The target, a Sel1 repeat family protein from Avibacterium paragallinarum: MVLLSFTVLGATPVFSQLNEDLIEQAILSGGEPLQQAFEAADRGEWHKAAKLFPPLAEQGNVGAQFMLAAMFNEGMGVKQDFQQATKWYAKAAEQGLAEAQFSLANAYHEGKGVKTR

The starting binder, a nanobody (VHH): QVKLEESGGGLVQAGGSLRLSCAASERTSFPPNMAWFRQAPGAEREFVAVINLIQELIYYADSVKGRFTISRDNAKVTVYLQMNNLKREDTAVYFCAVSQKFRVVREPEEYDYWGQGTQVTVSS

The predicted pose of the binder on its target:
């Protein structure tokens, strides 16, 4: 089962009817759930964003990983948690997102959500 | 507050190329959208290109598609506009702008900070 199939289509598909064409189209489009998540964030609807971003981040979407990290870092729609923030920044940084690399470096500089030596 | 500085403008013959640069001076606030707009004398400011740094999405105005390329330097907060096959209609002041919106935006009113502009003049 591919994580992308649960959230991209926005509806509960009939299990036996999901096919490669629908899955591929959802992946290529970036999906309505991804756009809905960013729109919720733009409107300050952080509880909605907190429901939409996690499955996208788990699927490896770099923008969703960065946003989820920022939400944990600031306590937006979720309880503030610097360890979770650093975890998700690190995943986005590993994918080469410069903005996540910068945010991760700041977390190390300030000792937030990282173990010090 | 983001402070933007454009460079790379100048005079060029039709068919020629220029590369514009836009450097952001502050890294404490991370704007997801960095864009280029242009304004010809007596005209409204118009959208040219945008890169959304979080979604990794790029859009171009139809008038420049295939001739212009927006890109960024992974090592620094700098956005470039490579302009090839320049035409007289490309003559304008080019502005760098950033938006704090997370979704991709292309309308000037969605942009929060603007550079001073750099002149591009295409002769002949």
């Amino acid at each position: 089962m591919v994580l992308l199939s649960f959230t991209v289509l926005g509806a509960t598909p009939v299990f036996s009817q999901l096919n490669e064409d629908l899955i591929e189209q959802a992946i290529l489009s970036g999906g309505e759930p991804l756009q809905q998540a960013f729109e919720a964030a733009d409107r300050g609807e952080w509880h909605k964003a907190a429901k939409l971003f996690p499955p996208l981040a788990e699927q490896g979407n770099v923008g969703a990983q960065f946003m989820l990290a920022a939400m944990f870092n600031e306590g937006m729609g979720v309880k503030q948690d610097f360890q979770q923030a650093t975890k998700w920044y690190a995943k986005a940084a590993e994918q080469g997102l410069a903005e996540a690399q910068f945010s991760l470096a700041n977390a190390y500089h300030e000792g937030k959500g990282v173990k010090t030596r | 507050q983001v402070k933007l500085e454009e460079s790379g403008g100048g005079l060029v013959q039709a068919g020629g190329s220029l590369r514009l640069s836009c450097a952001a001076s502050e890294r404490t606030s991370f704007p997801p959208n960095m864009a280029w707009f242009r304004q010809a004398p007596g005209a409204e400011r118009e959208f040219v290109a945008v890169i959304n740094l979080i979604q990794e999405l790029i859009y171009y105005a139809d008038s420049v598609k295939g001739r212009f390329t927006i890109s960024r330097d992974n090592a620094k907060v700098t956005v470039y506009l490579q302009m090839n096959n320049l035409k007289r209609e490309d003559t304008a002041v080019y502005f760098c702008a950033v938006s704090q919106k997370f979704r991709v935006v292309r309308e000037p009113e969605e942009y929060d900070y603007w550079g001073q502009g750099t002149q591009v003049t295409v002769s002949s």

The site lay on the target's helices and combined a hydrophobic patch (Phe38, Ala41, Val62, Gly63, Phe66 and Met67) with the acidic Asp42 and Glu99. In the starting model, the binder's CDR2 covered much of the patch, CDR3 reached from the patch to Asp42, and binder residues Phe30, Leu53 and Arg72 met Glu99. All structures and outcomes here came from computer prediction, and none from measurement. Residues are numbered sequentially along each chain, not by an antibody scheme.

## Candidate 1: isoleucine 54 to valine

Ile54 in CDR2 rested against target Phe38, Gly63, Phe66 and Met67. With valine there, the candidate scored below the starting design, which remained the running best. No reliable pose emerged. Valine is one carbon shorter and probably left this hydrophobic surface underfilled.

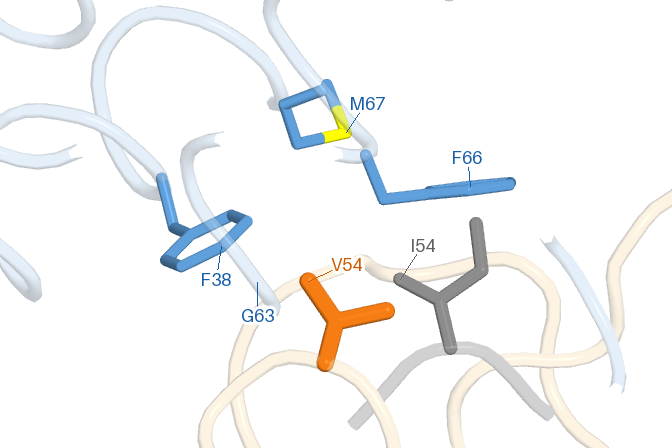
Isoleucine 54 to valine beside target Phe38, Gly63, Phe66 and Met67, with the old side chain gray, the new one orange and target residues blue. Only one of the repeated predictions is pictured each time, with dashes for its possible hydrogen bonds; the text goes by what most predictions agree on, which may be fewer bonds.

## Candidate 2: isoleucine 54 to leucine

The same Ile54, on the same hydrophobic patch, was changed to leucine. This candidate scored above the start and became the running best. Leu54 kept the same partners, while the pose shifted and binder Phe102 gained contact with target Trp46. Leucine matches isoleucine in size but branches farther from the backbone, so its shape may have let the binder settle more closely.

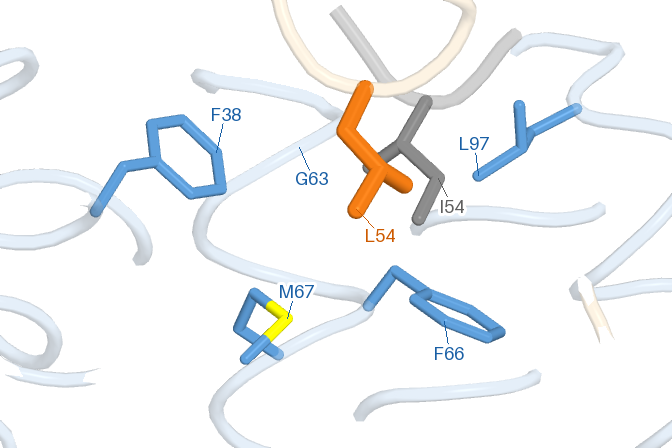
Isoleucine 54 to leucine near target Phe38, Gly63, Phe66, Met67 and Leu97, with the old binder laid onto the new pose.

## Candidate 3: glutamate 56 to leucine

Glu56 in CDR2 lay against target Val62. Changing it to leucine gave a candidate that scored below the running best, and glutamate stayed. The binder could not be placed with confidence. A hydrophobic side chain might seem a natural partner for valine, and the contacts did not explain the loss.

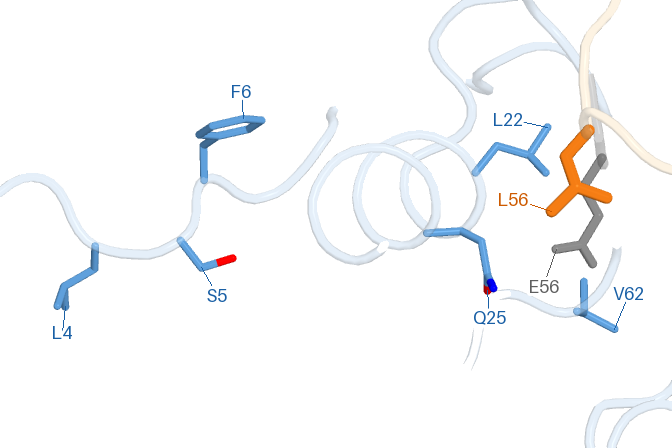
Glutamate 56 to leucine, with target residues including Leu22, Gln25 and Val62.

## Candidate 4: isoleucine 58 to leucine

In the running best, Ile58 of CDR2 touched target Phe15, outside the main site. The leucine version scored about level and was not kept. Leu58 reached target Phe15 and Gln17. In the shifted pose, target Glu24 gained a hydrogen bond and packing from binder Tyr59 and a salt bridge from binder Arg106. These outlying contacts apparently added little.

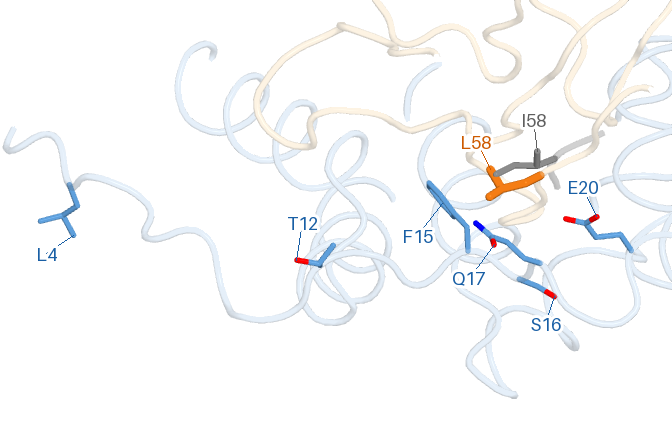
Isoleucine 58 to leucine, with target residues including Phe15, Gln17 and Glu20.

## Candidate 5: phenylalanine 102 to asparagine

The binder's Phe102, in CDR3, nestled among target Phe38, Ala41, Asp42, Trp46 and Met67, and its backbone hydrogen-bonded to Asp42. Asparagine scored far below the running best and was discarded. The prediction gave no dependable pose. A small polar amide probably could not replace the broad nonpolar surface of the ring.

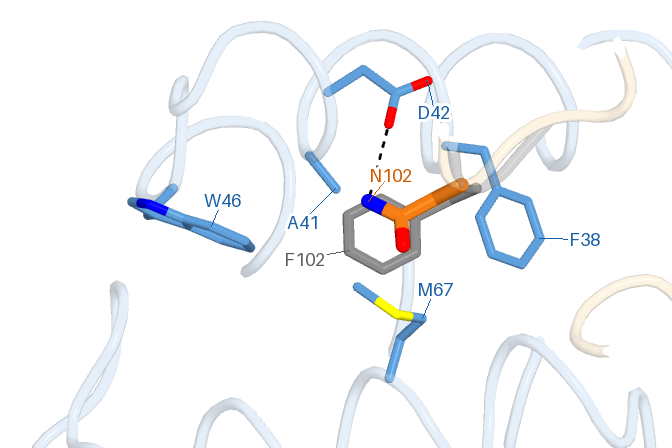
Binder phenylalanine 102 to asparagine among target Phe38, Ala41, Asp42, Trp46 and Met67.

## Candidate 6: tyrosine 59 to histidine

Tyr59 in CDR2 only grazed target Glu24. With histidine, the candidate scored about the same as the running best, so tyrosine remained. His59 sat more fully against Glu24, but the binder moved and its Leu54 lost contact with target Met67. The gain and loss may have offset each other, or both may have been minor.

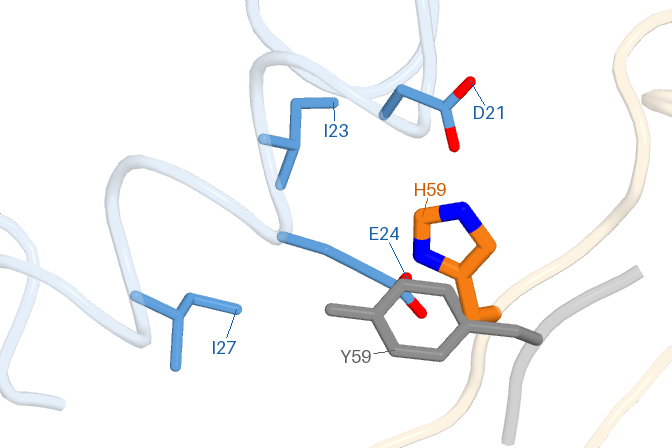
Tyrosine 59 to histidine near target Asp21, Ile23, Glu24 and Ile27.

## Candidate 7: leucine 57 to tyrosine

Leu57 in CDR2 leaned on target Ile27. Tyrosine scored neither clearly above nor below it and was not carried forward. Tyr57 touched target Ile27 and Leu28 and hydrogen-bonded to the backbone of Glu24. As the pose shifted, binder Arg103 reached target Glu39, but Leu54 left target Met67, Ile58 left target Phe15, and Arg72 lost its salt bridge to target Glu99. The larger ring seemed to trade one set of contacts for another.

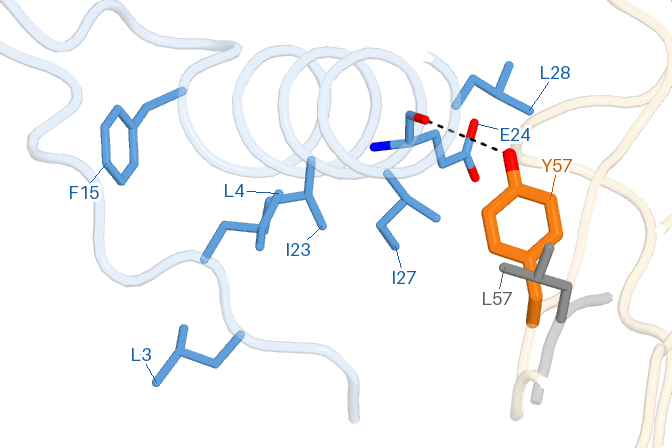
Leucine 57 to tyrosine, with target residues including Glu24, Ile27 and Leu28.

## Candidate 8: lysine 101 to glycine

Lys101 in CDR3 lay alongside target Asp42. The glycine candidate scored far below the running best, and lysine was retained. No trustworthy pose was found. Glycine removed both the packing and a positive charge near an acidic residue, and it may also have loosened the loop carrying binder Phe102. This change could not separate those effects.

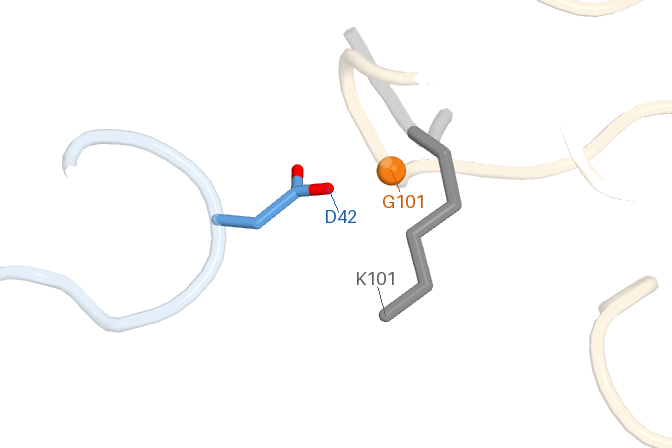
Lysine 101 to glycine beside target Asp42.

## Candidate 9: phenylalanine 102 to valine

Valine replaced the binder's Phe102, whose neighbors were target Phe38, Ala41, Asp42, Trp46 and Met67. The result scored far below the running best and was dropped. As with asparagine, the binder had no convincing placement. Hydrophobicity alone appeared insufficient, and the pocket probably needed the reach or flat shape of the ring.

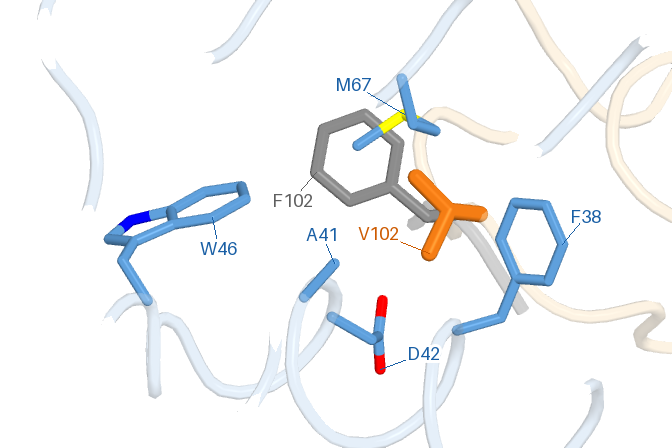
Binder phenylalanine 102 to valine among target Phe38, Ala41, Asp42, Trp46 and Met67.

## Candidate 10: arginine 103 to leucine

Arg103 in CDR3 held target Asp42 through both a salt bridge and a hydrogen bond from its own backbone. Leucine scored above the running best and was carried forward with Leu54. In the new pose, Leu103 kept the backbone bond and lay against target Gln35, Phe38 and Glu39, while binder Ile58 left target Phe15. Covering this helix face was probably worth more than the salt bridge, since charge pairs on a protein surface must compete with water.

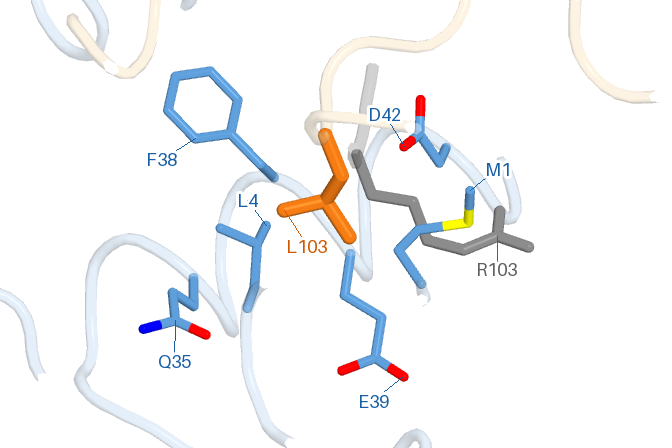
Arginine 103 to leucine, with target residues including Gln35, Phe38, Glu39 and Asp42.

## Candidate 11: leucine 57 to serine

By this point Leu57 had no consistent contact with the target. Serine scored below the running best, so leucine stayed. Ser57 made no lasting contact either, but the pose moved and binder Lys65 lost its packing and salt bridge with target Glu20. The effect was probably indirect. Since tyrosine had been tolerated earlier, a bulky residue here may have helped support CDR2.

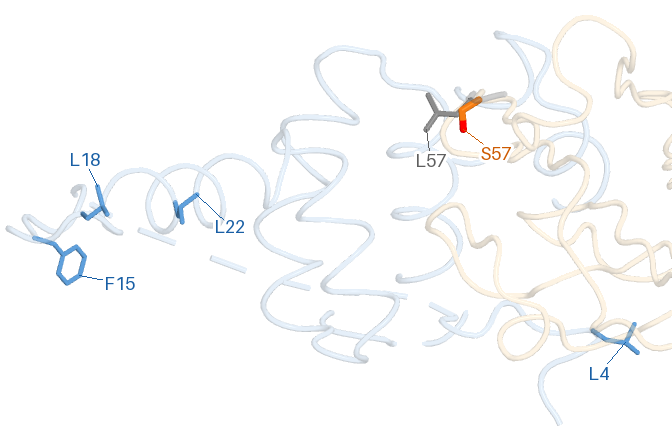
Leucine 57 to serine, with target Leu4, Phe15, Leu18 and Leu22.

## Candidate 12: leucine 103 to tryptophan

Leu103 covered target Gln35, Phe38 and Glu39, with its backbone bonded to Asp42. With tryptophan in its place, the design scored far below the running best and was set aside. It yielded no reliable pose. The rigid indole was probably too bulky to fit while CDR3 stayed seated at Asp42.

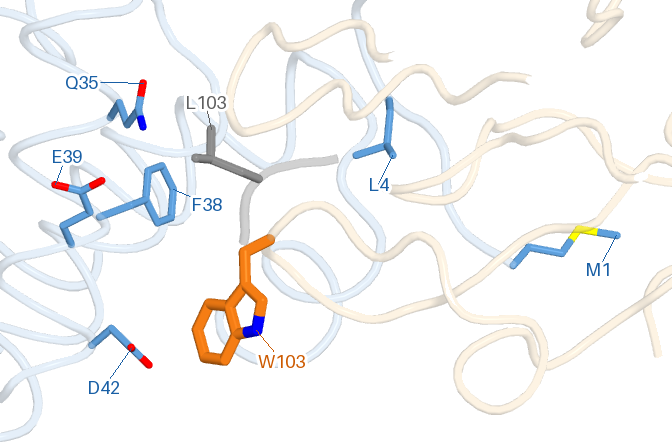
Leucine 103 to tryptophan, with target residues including Gln35, Phe38, Glu39 and Asp42.

## Candidate 13: phenylalanine 30 to tyrosine

Phe30 in CDR1 rested on target Glu99. Tyrosine scored on a par with the running best and was not adopted. Tyr30 only brushed Glu99, and in the altered pose binder Lys65 lost its packing and salt bridge with target Glu20. The added hydroxyl seemed to offer nothing. The level outcome also suggested that losing the Lys65 contacts did not by itself explain candidate 11.

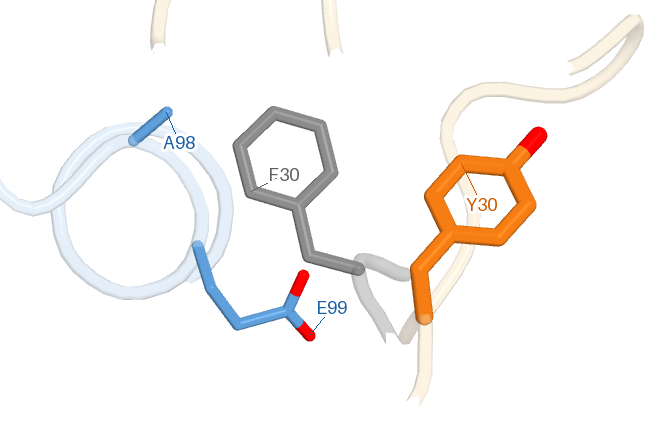
Phenylalanine 30 to tyrosine beside target Ala98 and Glu99.

## Candidate 14: leucine 53 to serine

Leu53 in CDR2, which had started against target Glu99, now made only glancing contact with target Leu97. The serine candidate scored above the running best and replaced it, adding Ser53 to Leu54 and Leu103. Ser53 hydrogen-bonded to Glu99, while the pose shifted and binder Lys65 stopped packing against target Glu20. A small hydroxyl donor probably suited the carboxylate better than a hydrophobic side chain with little to cover.

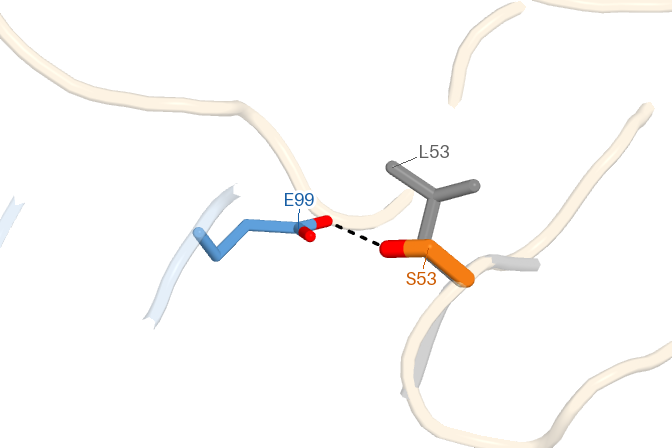
Leucine 53 to serine beside target Glu99.

## Candidate 15: isoleucine 58 to threonine

Ile58 no longer had a regular partner on the target. Threonine scored about the same, leaving the running best unchanged. The pose shifted, but Thr58 likewise found no partner. Together with the earlier leucine, this suggested a fairly tolerant position.

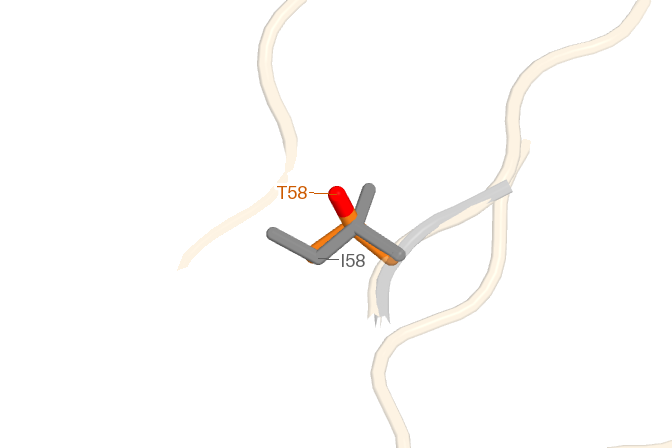
Isoleucine 58 to threonine, with no target residue close enough to be drawn.

## Candidate 16: phenylalanine 102 to asparagine

This change was repeated with Ser53 and Leu103 now present. Binder Phe102 still contacted target Phe38, Ala41, Asp42, Trp46 and Met67. The candidate again scored far below the running best, and phenylalanine stayed. No pose could be trusted, so the gains elsewhere had apparently not reduced the dependence on this ring.

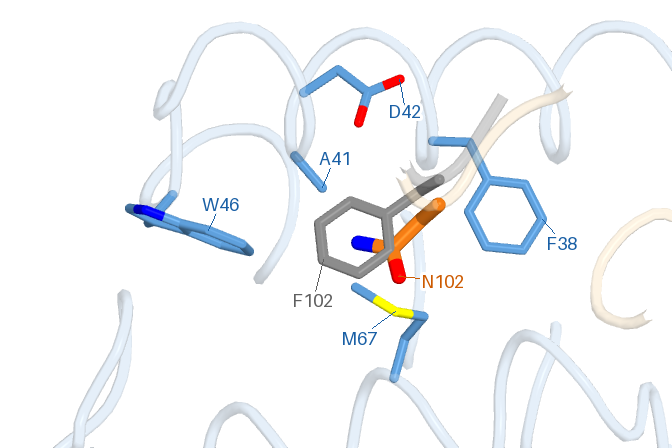
Binder phenylalanine 102 to asparagine among target Phe38, Ala41, Asp42, Trp46 and Met67, with the variant laid onto the earlier design's pose.

## Candidate 17: leucine 103 to tyrosine

In the running best, Leu103 touched target Phe38 and Glu39 and kept its backbone bond to Asp42. Tyrosine scored far below leucine and was not kept. Yet in a shifted pose Tyr103 preserved those contacts and added packing and a hydrogen bond with target Gln35, so the contacts did not account for the drop. Taken with tryptophan, the result hinted that large aromatic rings fitted poorly here.

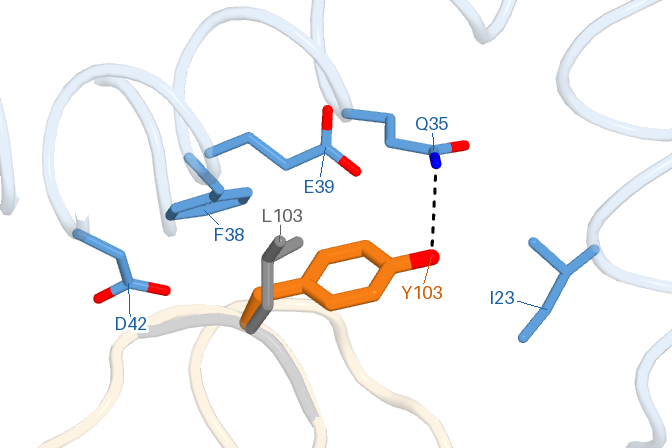
Leucine 103 to tyrosine near target Ile23, Gln35, Phe38, Glu39 and Asp42, with the old binder laid onto the new pose.

## Candidate 18: serine 29 to lysine

Ser29 in CDR1 made no persistent contact with the target. The lysine candidate scored roughly level with the running best and was not adopted. Lys29 did not engage the target either, although binder Leu103 regained target Gln35 as the pose moved. A positive charge without a partner apparently contributed little.

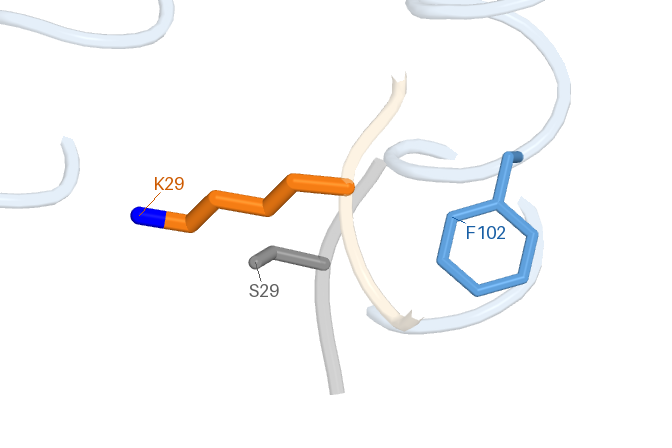
Serine 29 to lysine near the target's own Phe102.

The best design overall was candidate 14: QVKLEESGGGLVQAGGSLRLSCAASERTSFPPNMAWFRQAPGAEREFVAVINSLQELIYYADSVKGRFTISRDNAKVTVYLQMNNLKREDTAVYFCAVSQKFLVVREPEEYDYWGQGTQVTVSS

It carried leucine 53 to serine, isoleucine 54 to leucine and arginine 103 to leucine. It scored far above the start, although its predicted interface was only moderately confident.

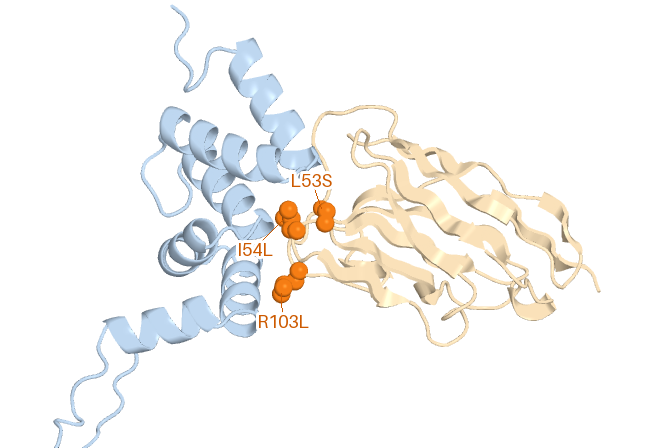
The whole final complex, with the target pale blue, the binder pale orange and the side chains that differ from the start as orange spheres.

The predictions favored a binder that surrounded target Phe38 with well-fitted hydrophobic side chains. In CDR3, that meant phenylalanine at 102, reaching target Ala41, Trp46 and Met67, and leucine at 103, along target Phe38 and Glu39. Both backbones hydrogen-bonded to target Asp42, with binder Lys101 alongside. In CDR2, leucine at 54 was the best residue tried against target Phe38, Gly63 and Phe66, and binder Gln55 also touched Phe38.

Around target Glu99, the predictions favored a small hydrogen-bond donor at binder position 53, accompanied by the framework Arg72 salt bridge and the ring of Phe30. Binder Arg27 lay against the target's Phe102, but like Gln55 and Arg72 it was never varied.

The changes to avoid, on these predictions, were small residues at binder position 102, large aromatics at 103 and glycine at 101, followed by valine at 54, leucine at 56 and serine at 57. The changes tried at 29, 30, 58 and 59 made little difference, and extra contacts with the target between Phe15 and Leu28 brought no clear predicted gain.